# Reshaping a minibinder against an epoxide hydrolase-like protein

An isoleucine at the very end of the target chain marked one edge of the binding site, where a loop and a helix of an 83-residue minibinder gathered around it. The target was the bifunctional epoxide hydrolase 2-like protein. All structures and binding effects described here came from computation rather than measurement.

Target sequence: MNAVILCHQEPGRAEADFGRFDVKTVIRNIYLLFSGSEVPVAAEGQEIMDLYDPSTPLPPWFSEEDLSVYASLYEKSGFRFALRVPYRSLTVDCGITDPKVKAPSLLIMGEKDYVLKFPGMEDYIRSGAVKQIVPDLEIKFMPEGSHFVHEQLPKQVNELIITFLDKHI

Starting binder: MIIFANKDNYSEEQIRKLKELLRGNGSFMEKMVEFLSDSDDEEEVEEFLSFFSRVFGDVDPDEVSEIFSLFFGFVFFPFLRRN

This is the structural model for those sequences.
């Protein structure tokens, strides 16, 4: 079984896959697949949109109105640039001794975010090893939070951001 | 999601506007979409997207971008990728 996320690293692959569907359907599938607590995985020969199940309801925090607003935005911009974020090794080397980000930083992480399932990632964050790169880091876990925690729990996330900014800026 | 408080990258006015946005009802993402949908000024849109990207994940890509992109996947923030 091949990892679906790796398809974003190959030029044109995601565009060809998503182009089979209208923008709204693509966004719906992205939110369905990436709101879970497991890394989305497709069988060999499948693309992200082959995993789409139109009978699956949207998450309760993401309405049909929300989806329509985002579809309108992406129809203006297209997916071409948004989907070219490169994904590299999912294993993080914890031997880094020099900090790379010295500014005060805030990490808000959903405990149900699939990102925590990448090899080594949860331990890297929870152990504080990430502070070798980002030494002035506040870490806030949201027990009910998914990958889209800022949309799922907007009041709580907004308050955390405001508090953080008031402290440092 | 990760946010950086690099004071040199932000004006006091930009920070004030962001805090006002965050105090409103709804997610900041919905507020951002409304602002960008209502604006006809491409320079204003680019200024806002630049500010947003610096607050929500715009770091030196040569040093840490791989690690932070793995952490927080802002894959669907098309505004940060407009040219």
């Amino acid at each position: 079984m091949n990892a679906v996320i790796l398809c974003h690293q190959e030029p044109g692959r995601a565009e060809a896959d998503f182009g089979r569907f209208d923008v709204k359907t693509v966004i719906r599938n992205i939110y369905l697949l990436f709101s879970g607590s497991e890394v989305p995985v497709a069988a060999e020969g499948q693309e992200i949109m082959d995993l789409y199940d139109p009978s699956t309801p949207l998450p309760p925090w993401f309405s049909e109105e929300d989806l329509s607003v985002y579809a309108s935005l992406y129809e203006k911009s297209g997916f071409r640039f948004a989907l070219r974020v490169p994904y590299r090794s999912l294993t993080v080397d914890c031997g880094i001794t020099d900090p790379k980000v010295k500014a005060p930083s805030l990490l808000i992480m959903g405990e149900k975010d699939y990102v925590l399932k990448f090899p080594g990632m949860e331990d890297y964050i929870r152990s504080g090893a990430v502070k070798q790169i980002v030494p002035d880091l506040e870490i806030k876990f949201m027990p009910e939070g998914s990958h889209f925690v800022h949309e799922q729990l907007p009041k709580q996330v907004n308050e955390l951001i405001i508090t953080f900014l008031d402290k440092h800026i | 999601m990760i946010i950086f408080a690099n004071k040199d990258n932000y004006s006091e006015e930009q920070i004030r506007k962001l805090k006002e946005l965050l105090r409103g009802n709804g997610s900041f993402m919905e507020k951002m979409v409304e602002f960008l949908s209502d604006s006809d000024d491409e320079e204003e849109v680019e200024e806002f997207l630049s500010f947003f990207s610096r607050v929500f994940g715009d770091v030196d890509p040569d040093e840490v971008s791989e690690i932070f992109s793995l952490f927080f996947g802002f894959v669907f923030f098309p505004f940060l990728r407009r040219n």

Each trial applied one or more swaps to the working design, the best binder found up to that point, and was judged against it.

## The paired strand and the fourth helix

Trial 1, M1E at the start of the binder's strand, sharply decreased predicted affinity. Methionine had shared a backbone hydrogen bond with target Ile108 and rested against target His150, whereas the glutamate variant could not be placed reliably. A charge was probably costly in this partly nonpolar spot.

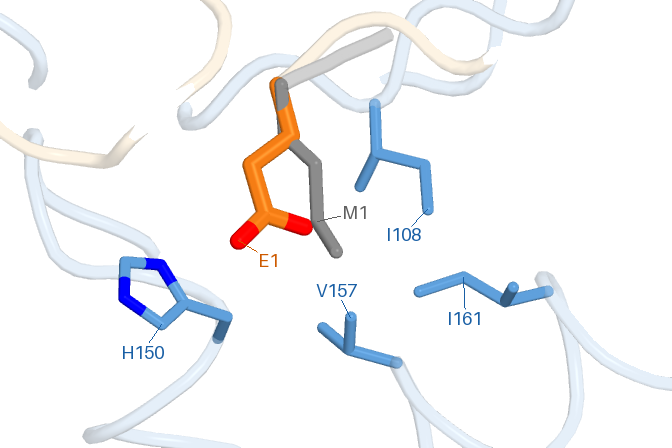
M1E, with the old side chain in gray, the new one in orange, and target Ile108, His150, Val157 and Ile161 in blue. Dashes in these pictures mark polar contacts in a single prediction; the description keeps to bonds found in a majority of the models.

Trial 2 combined A5P, just past the strand, with F28M in the second helix, and it underperformed in silico. Binder Ala5 had made a backbone hydrogen bond to target Pro104, and binder Phe28 had leaned on target His150. No convincing bound arrangement remained. Proline lacks an amide hydrogen and may have disrupted backbone pairing, but neither swap was tested alone.

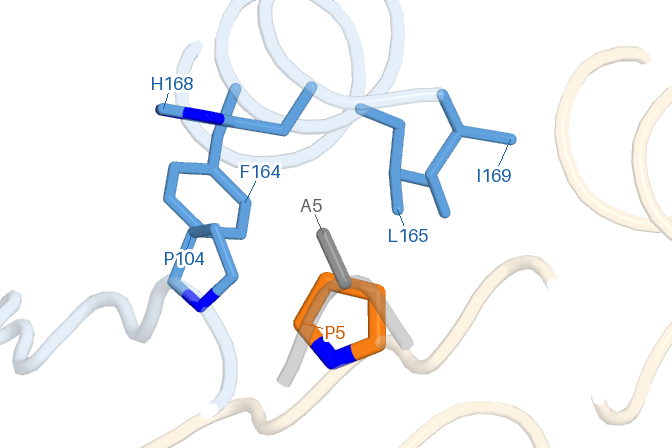
A5P beside target Pro104, Phe164, His168 and Ile169.

With S69K in the fourth helix, trial 3 left predicted affinity about unchanged. Serine had grazed target Pro86 and Tyr87, while the longer lysine reached target Leu90. Packing on target Tyr70, Phe81 and Ile161 was lost elsewhere, perhaps offsetting this, and the swap was not kept.

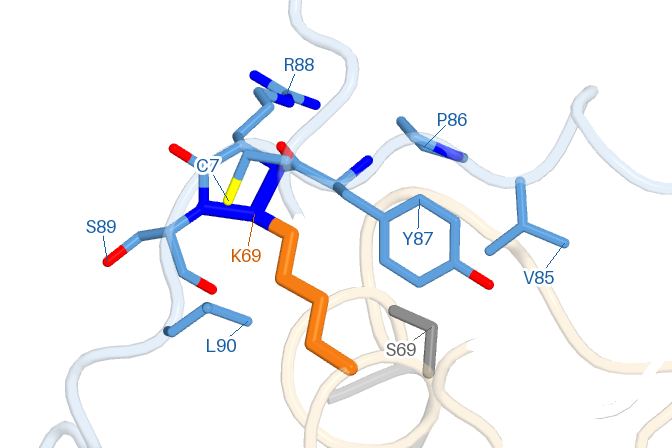
S69K near target Pro86, Tyr87 and Leu90.

Trial 4 made F72A in the same helix, and predicted affinity decreased. The phenylalanine had only brushed target His147, yet the alanine variant found no dependable placement. So light a contact hardly explained the loss; the ring may have supported the binder's own fold.

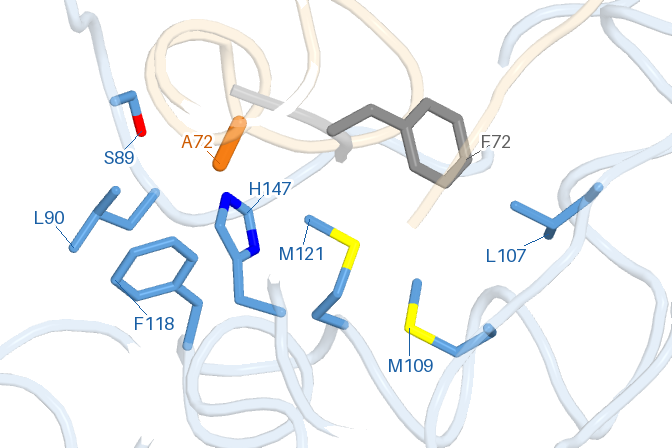
F72A, laid onto the earlier design's pose, with target Met109, Phe118, Met121 and His147.

The strand swap I3V, in trial 5, outperformed the starting binder in silico by a wide margin and gave the new working design. Like isoleucine, valine formed a backbone hydrogen bond with target Leu106 and nestled against target Leu106, Ile161 and Phe164. Elsewhere, binder Val75 met target Phe148, and binder Lys19 stopped packing against target Asp166. The local contacts did not explain the gain, though a smaller side chain with the same strand-favoring branch may have fitted more comfortably.

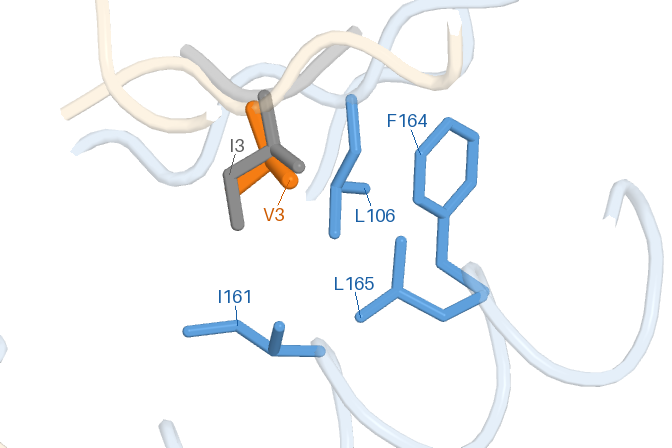
I3V among target Leu106, Ile161, Phe164 and Leu165.

## The second helix and the flanking loops

Predicted affinity fell steeply in trial 6, which made M29A in the second helix. Methionine had lain against target Glu151, but alanine met target Val69 and Tyr70 with the binder in a different orientation. The long side chain plausibly helped hold the helix in position.

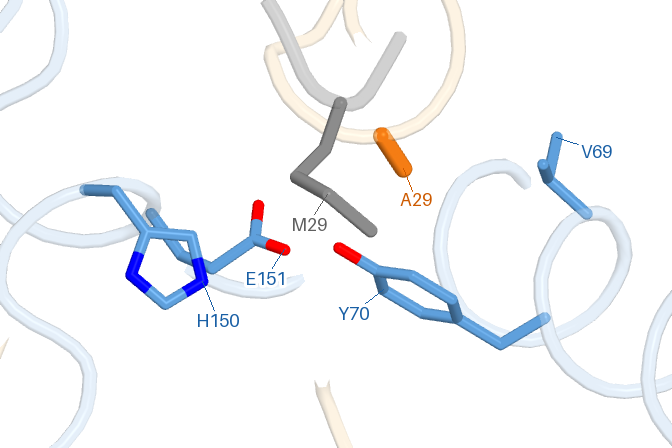
M29A with target Val69, Tyr70, His150 and Glu151.

Trial 7 paired E30R in the second helix with F77L in the tail loop, and predicted affinity increased. Binder Glu30 had sat near another negative charge, target Asp66. Arginine instead formed salt bridges with target Glu65 and Asp66 and lay along target Val69 and Tyr70. Binder Phe77 had scarcely reached target Ala82, whereas leucine packed against it and made a backbone hydrogen bond to target Tyr74. Turning repulsion into attraction was a likely contributor, although the two effects could not be separated. Both swaps joined I3V in the working design.

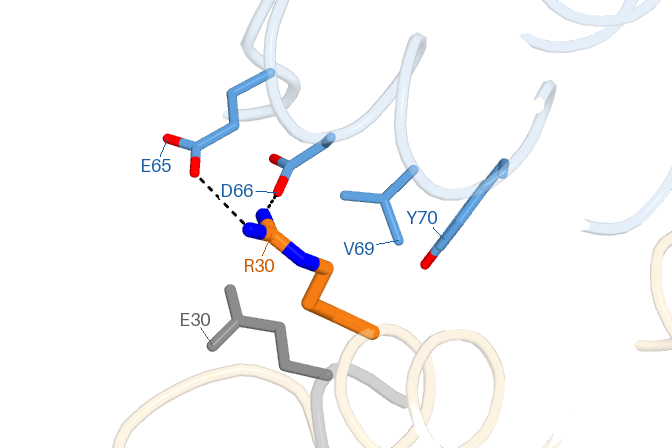
E30R facing target Glu65, Asp66, Val69 and Tyr70.

In trial 8, Y10L in the loop after the strand and S37L in the second helix together underperformed badly in silico. Binder Tyr10 had rested on target Ile169, but its replacement held no lasting contact. Binder Leu37 packed against target Ser72 and Leu73, where serine had only skimmed the surface. The binder shifted, and its Met1 traded backbone pairing with target Ile108 for target His147. Either swap could have displaced the strand.

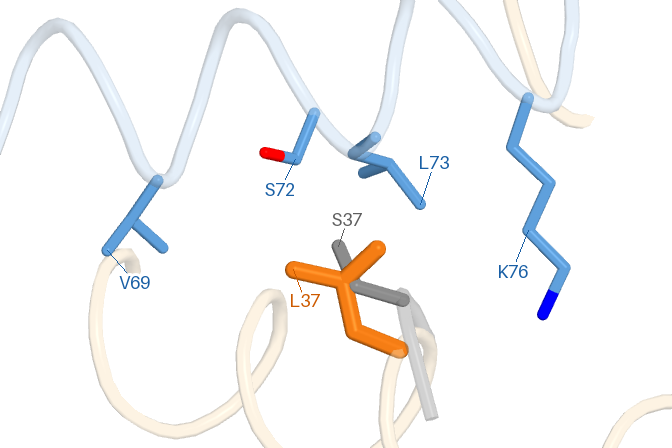
S37L alongside target Ser72, Leu73 and Lys76.

Trial 9 placed L80F in the tail loop and greatly decreased predicted affinity. Both side chains made only glancing contact with target Phe81, leaving no local explanation. Farther away, binder Met1, Ala5 and Asn6 lost packing against target Ile108, Pro104 and Ala103, respectively.

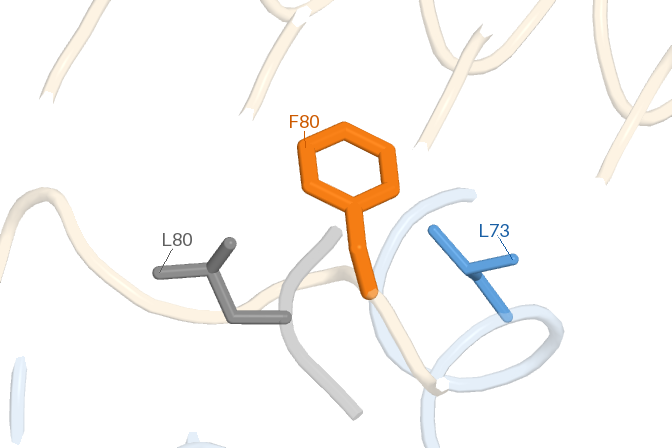
L80F near target Leu73, with the old binder laid onto the new pose.

## Salt bridges and nonpolar patches

E66P in the fourth helix, the swap in trial 10, made little difference to predicted affinity and was not retained. Glutamate had formed a salt bridge with target Arg88, while proline touched target Val92. That bridge appeared dispensable, or the new packing compensated for it.

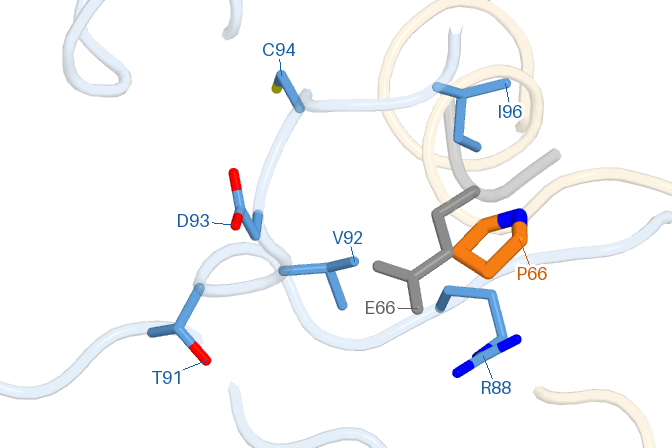
E66P next to target Arg88 and Val92.

Trial 11 joined K19V in the first helix to R30Y in the second, and the variant strongly underperformed in silico. Binder Lys19 had formed a salt bridge with target Asp166; valine instead touched target Ile162. Binder Tyr30 lay against target Asp66 without arginine's salt bridges, and the binder moved. Removing positive charge opposite acidic residues probably hurt, though each swap's share was unknown.

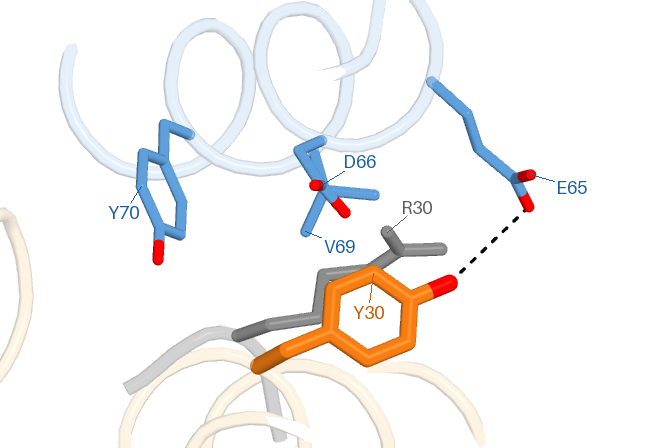
R30Y opposite target Glu65, Asp66, Val69 and Tyr70.

For trial 12, F4Q in the strand and L70R in the fourth helix left predicted affinity roughly level. Binder Phe4 had packed against target Val101 and Ser105, and binder Leu70 against target Val115 and Phe118. Both polar replacements made only faint contact. As the binder shifted, its Ile2 met target Ser105 and its Phe56 met target Ile161, possibly making up the difference. The working design stayed as it was.

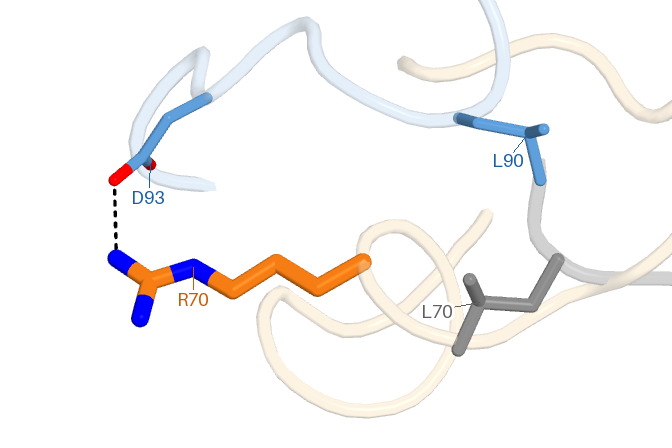
L70R near target Leu90 and Asp93, with the old binder laid onto the new pose.

## Around the target's C-terminal helix

Trial 13 introduced K7T in the loop after the strand, and predicted affinity decreased markedly. Lysine had stretched across target Ile169, which the shorter threonine hardly reached. As in trial 8, the binder slid and its Met1 switched from target Ile108 to His147. The recurrence suggested that the loop's hold on target Ile169 helped keep the strand aligned.

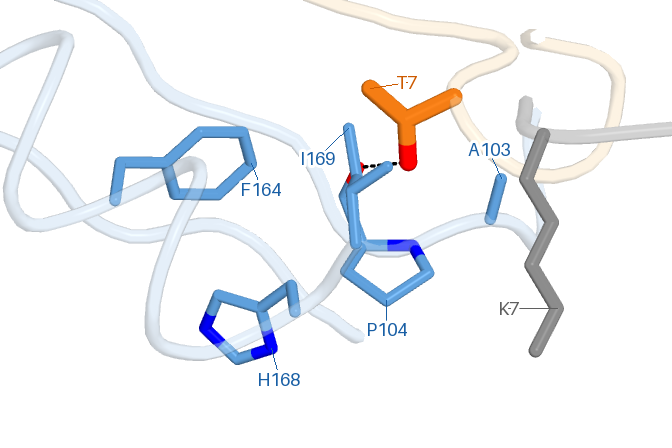
K7T beside target Ala103, Pro104 and Ile169.

L22V in the first helix and D40F in a loop made up trial 14, which heavily underperformed in silico. Valine kept leucine's packing against target Asn158, Ile161 and Ile162 but lost the backbone hydrogen bond to Asn158, which binder Gly24 now bonded instead. Binder position 40 had no steady partner before or after. Binder Met1, Ala5 and Asn6 also lost packing. Valine's weaker preference for helices or an exposed phenylalanine could have been responsible.

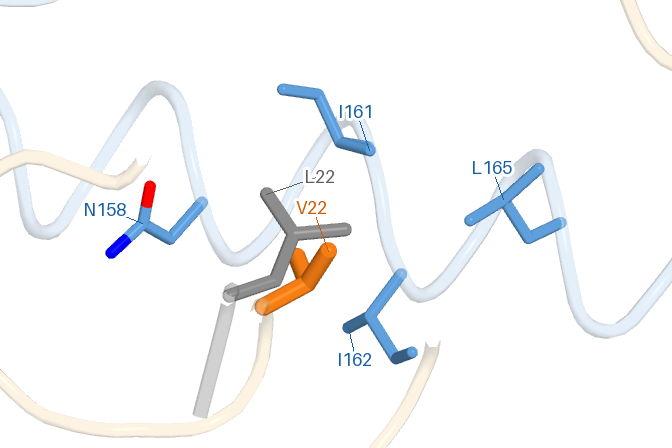
L22V against target Asn158, Ile161, Ile162 and Leu165.

Trial 15 tested V75P in the tail loop, and it roughly matched the working design in silico. By this stage the valine had no persistent target contact, whereas proline met target Tyr31 and Phe148. The binder shifted and its Leu77 lost the hydrogen bond to target Tyr74, perhaps cancelling any benefit. The swap was left out.

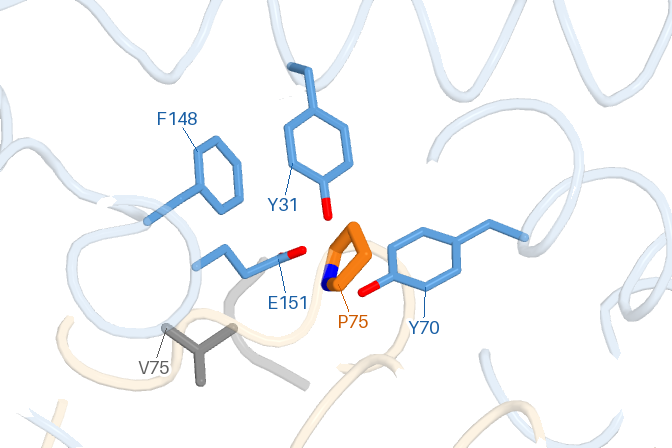
V75P with target Tyr31 and Phe148, the old binder laid onto the new pose.

## The whole interface

The best design carried I3V, E30R and F77L. It far outperformed the starting binder in silico, and its interface was predicted with confidence.

Final binder: MIVFANKDNYSEEQIRKLKELLRGNGSFMRKMVEFLSDSDDEEEVEEFLSFFSRVFGDVDPDEVSEIFSLFFGFVFLPFLRRN

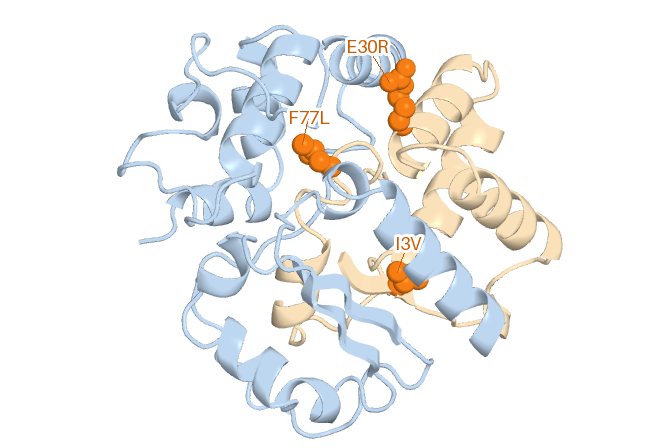
The final complex, with the target in pale blue, the binder in pale orange, and the I3V, E30R and F77L side chains as orange spheres.

The predictions favored a binder whose positions 1, 3 and 5 paired through the backbone with target Ile108, Leu106 and Pro104. Methionine, valine and alanine suited these places, and valine gave the only gain traceable to a single swap. Long side chains at binder Lys7 and Tyr10 covered target Ile169, while binder Leu22 and Met29 appeared to seat the helices. Positive charge was favored opposite the target's acids, with binder Arg30 facing Glu65 and Asp66 and binder Lys19 facing Asp166. That evidence, like the support for binder Tyr10, Leu22 and Leu77, came from paired swaps.

Binder positions 4, 66, 69, 70 and 75 tolerated the replacements tried, but new contacts there brought no clear predicted gain. The predictions argued against glutamate at binder position 1, shorter side chains at 7 and 29, and possibly proline at 5. They also favored keeping binder Phe72 and Leu80 despite their light contacts, and avoiding swaps that pulled the strand away from target Ile108.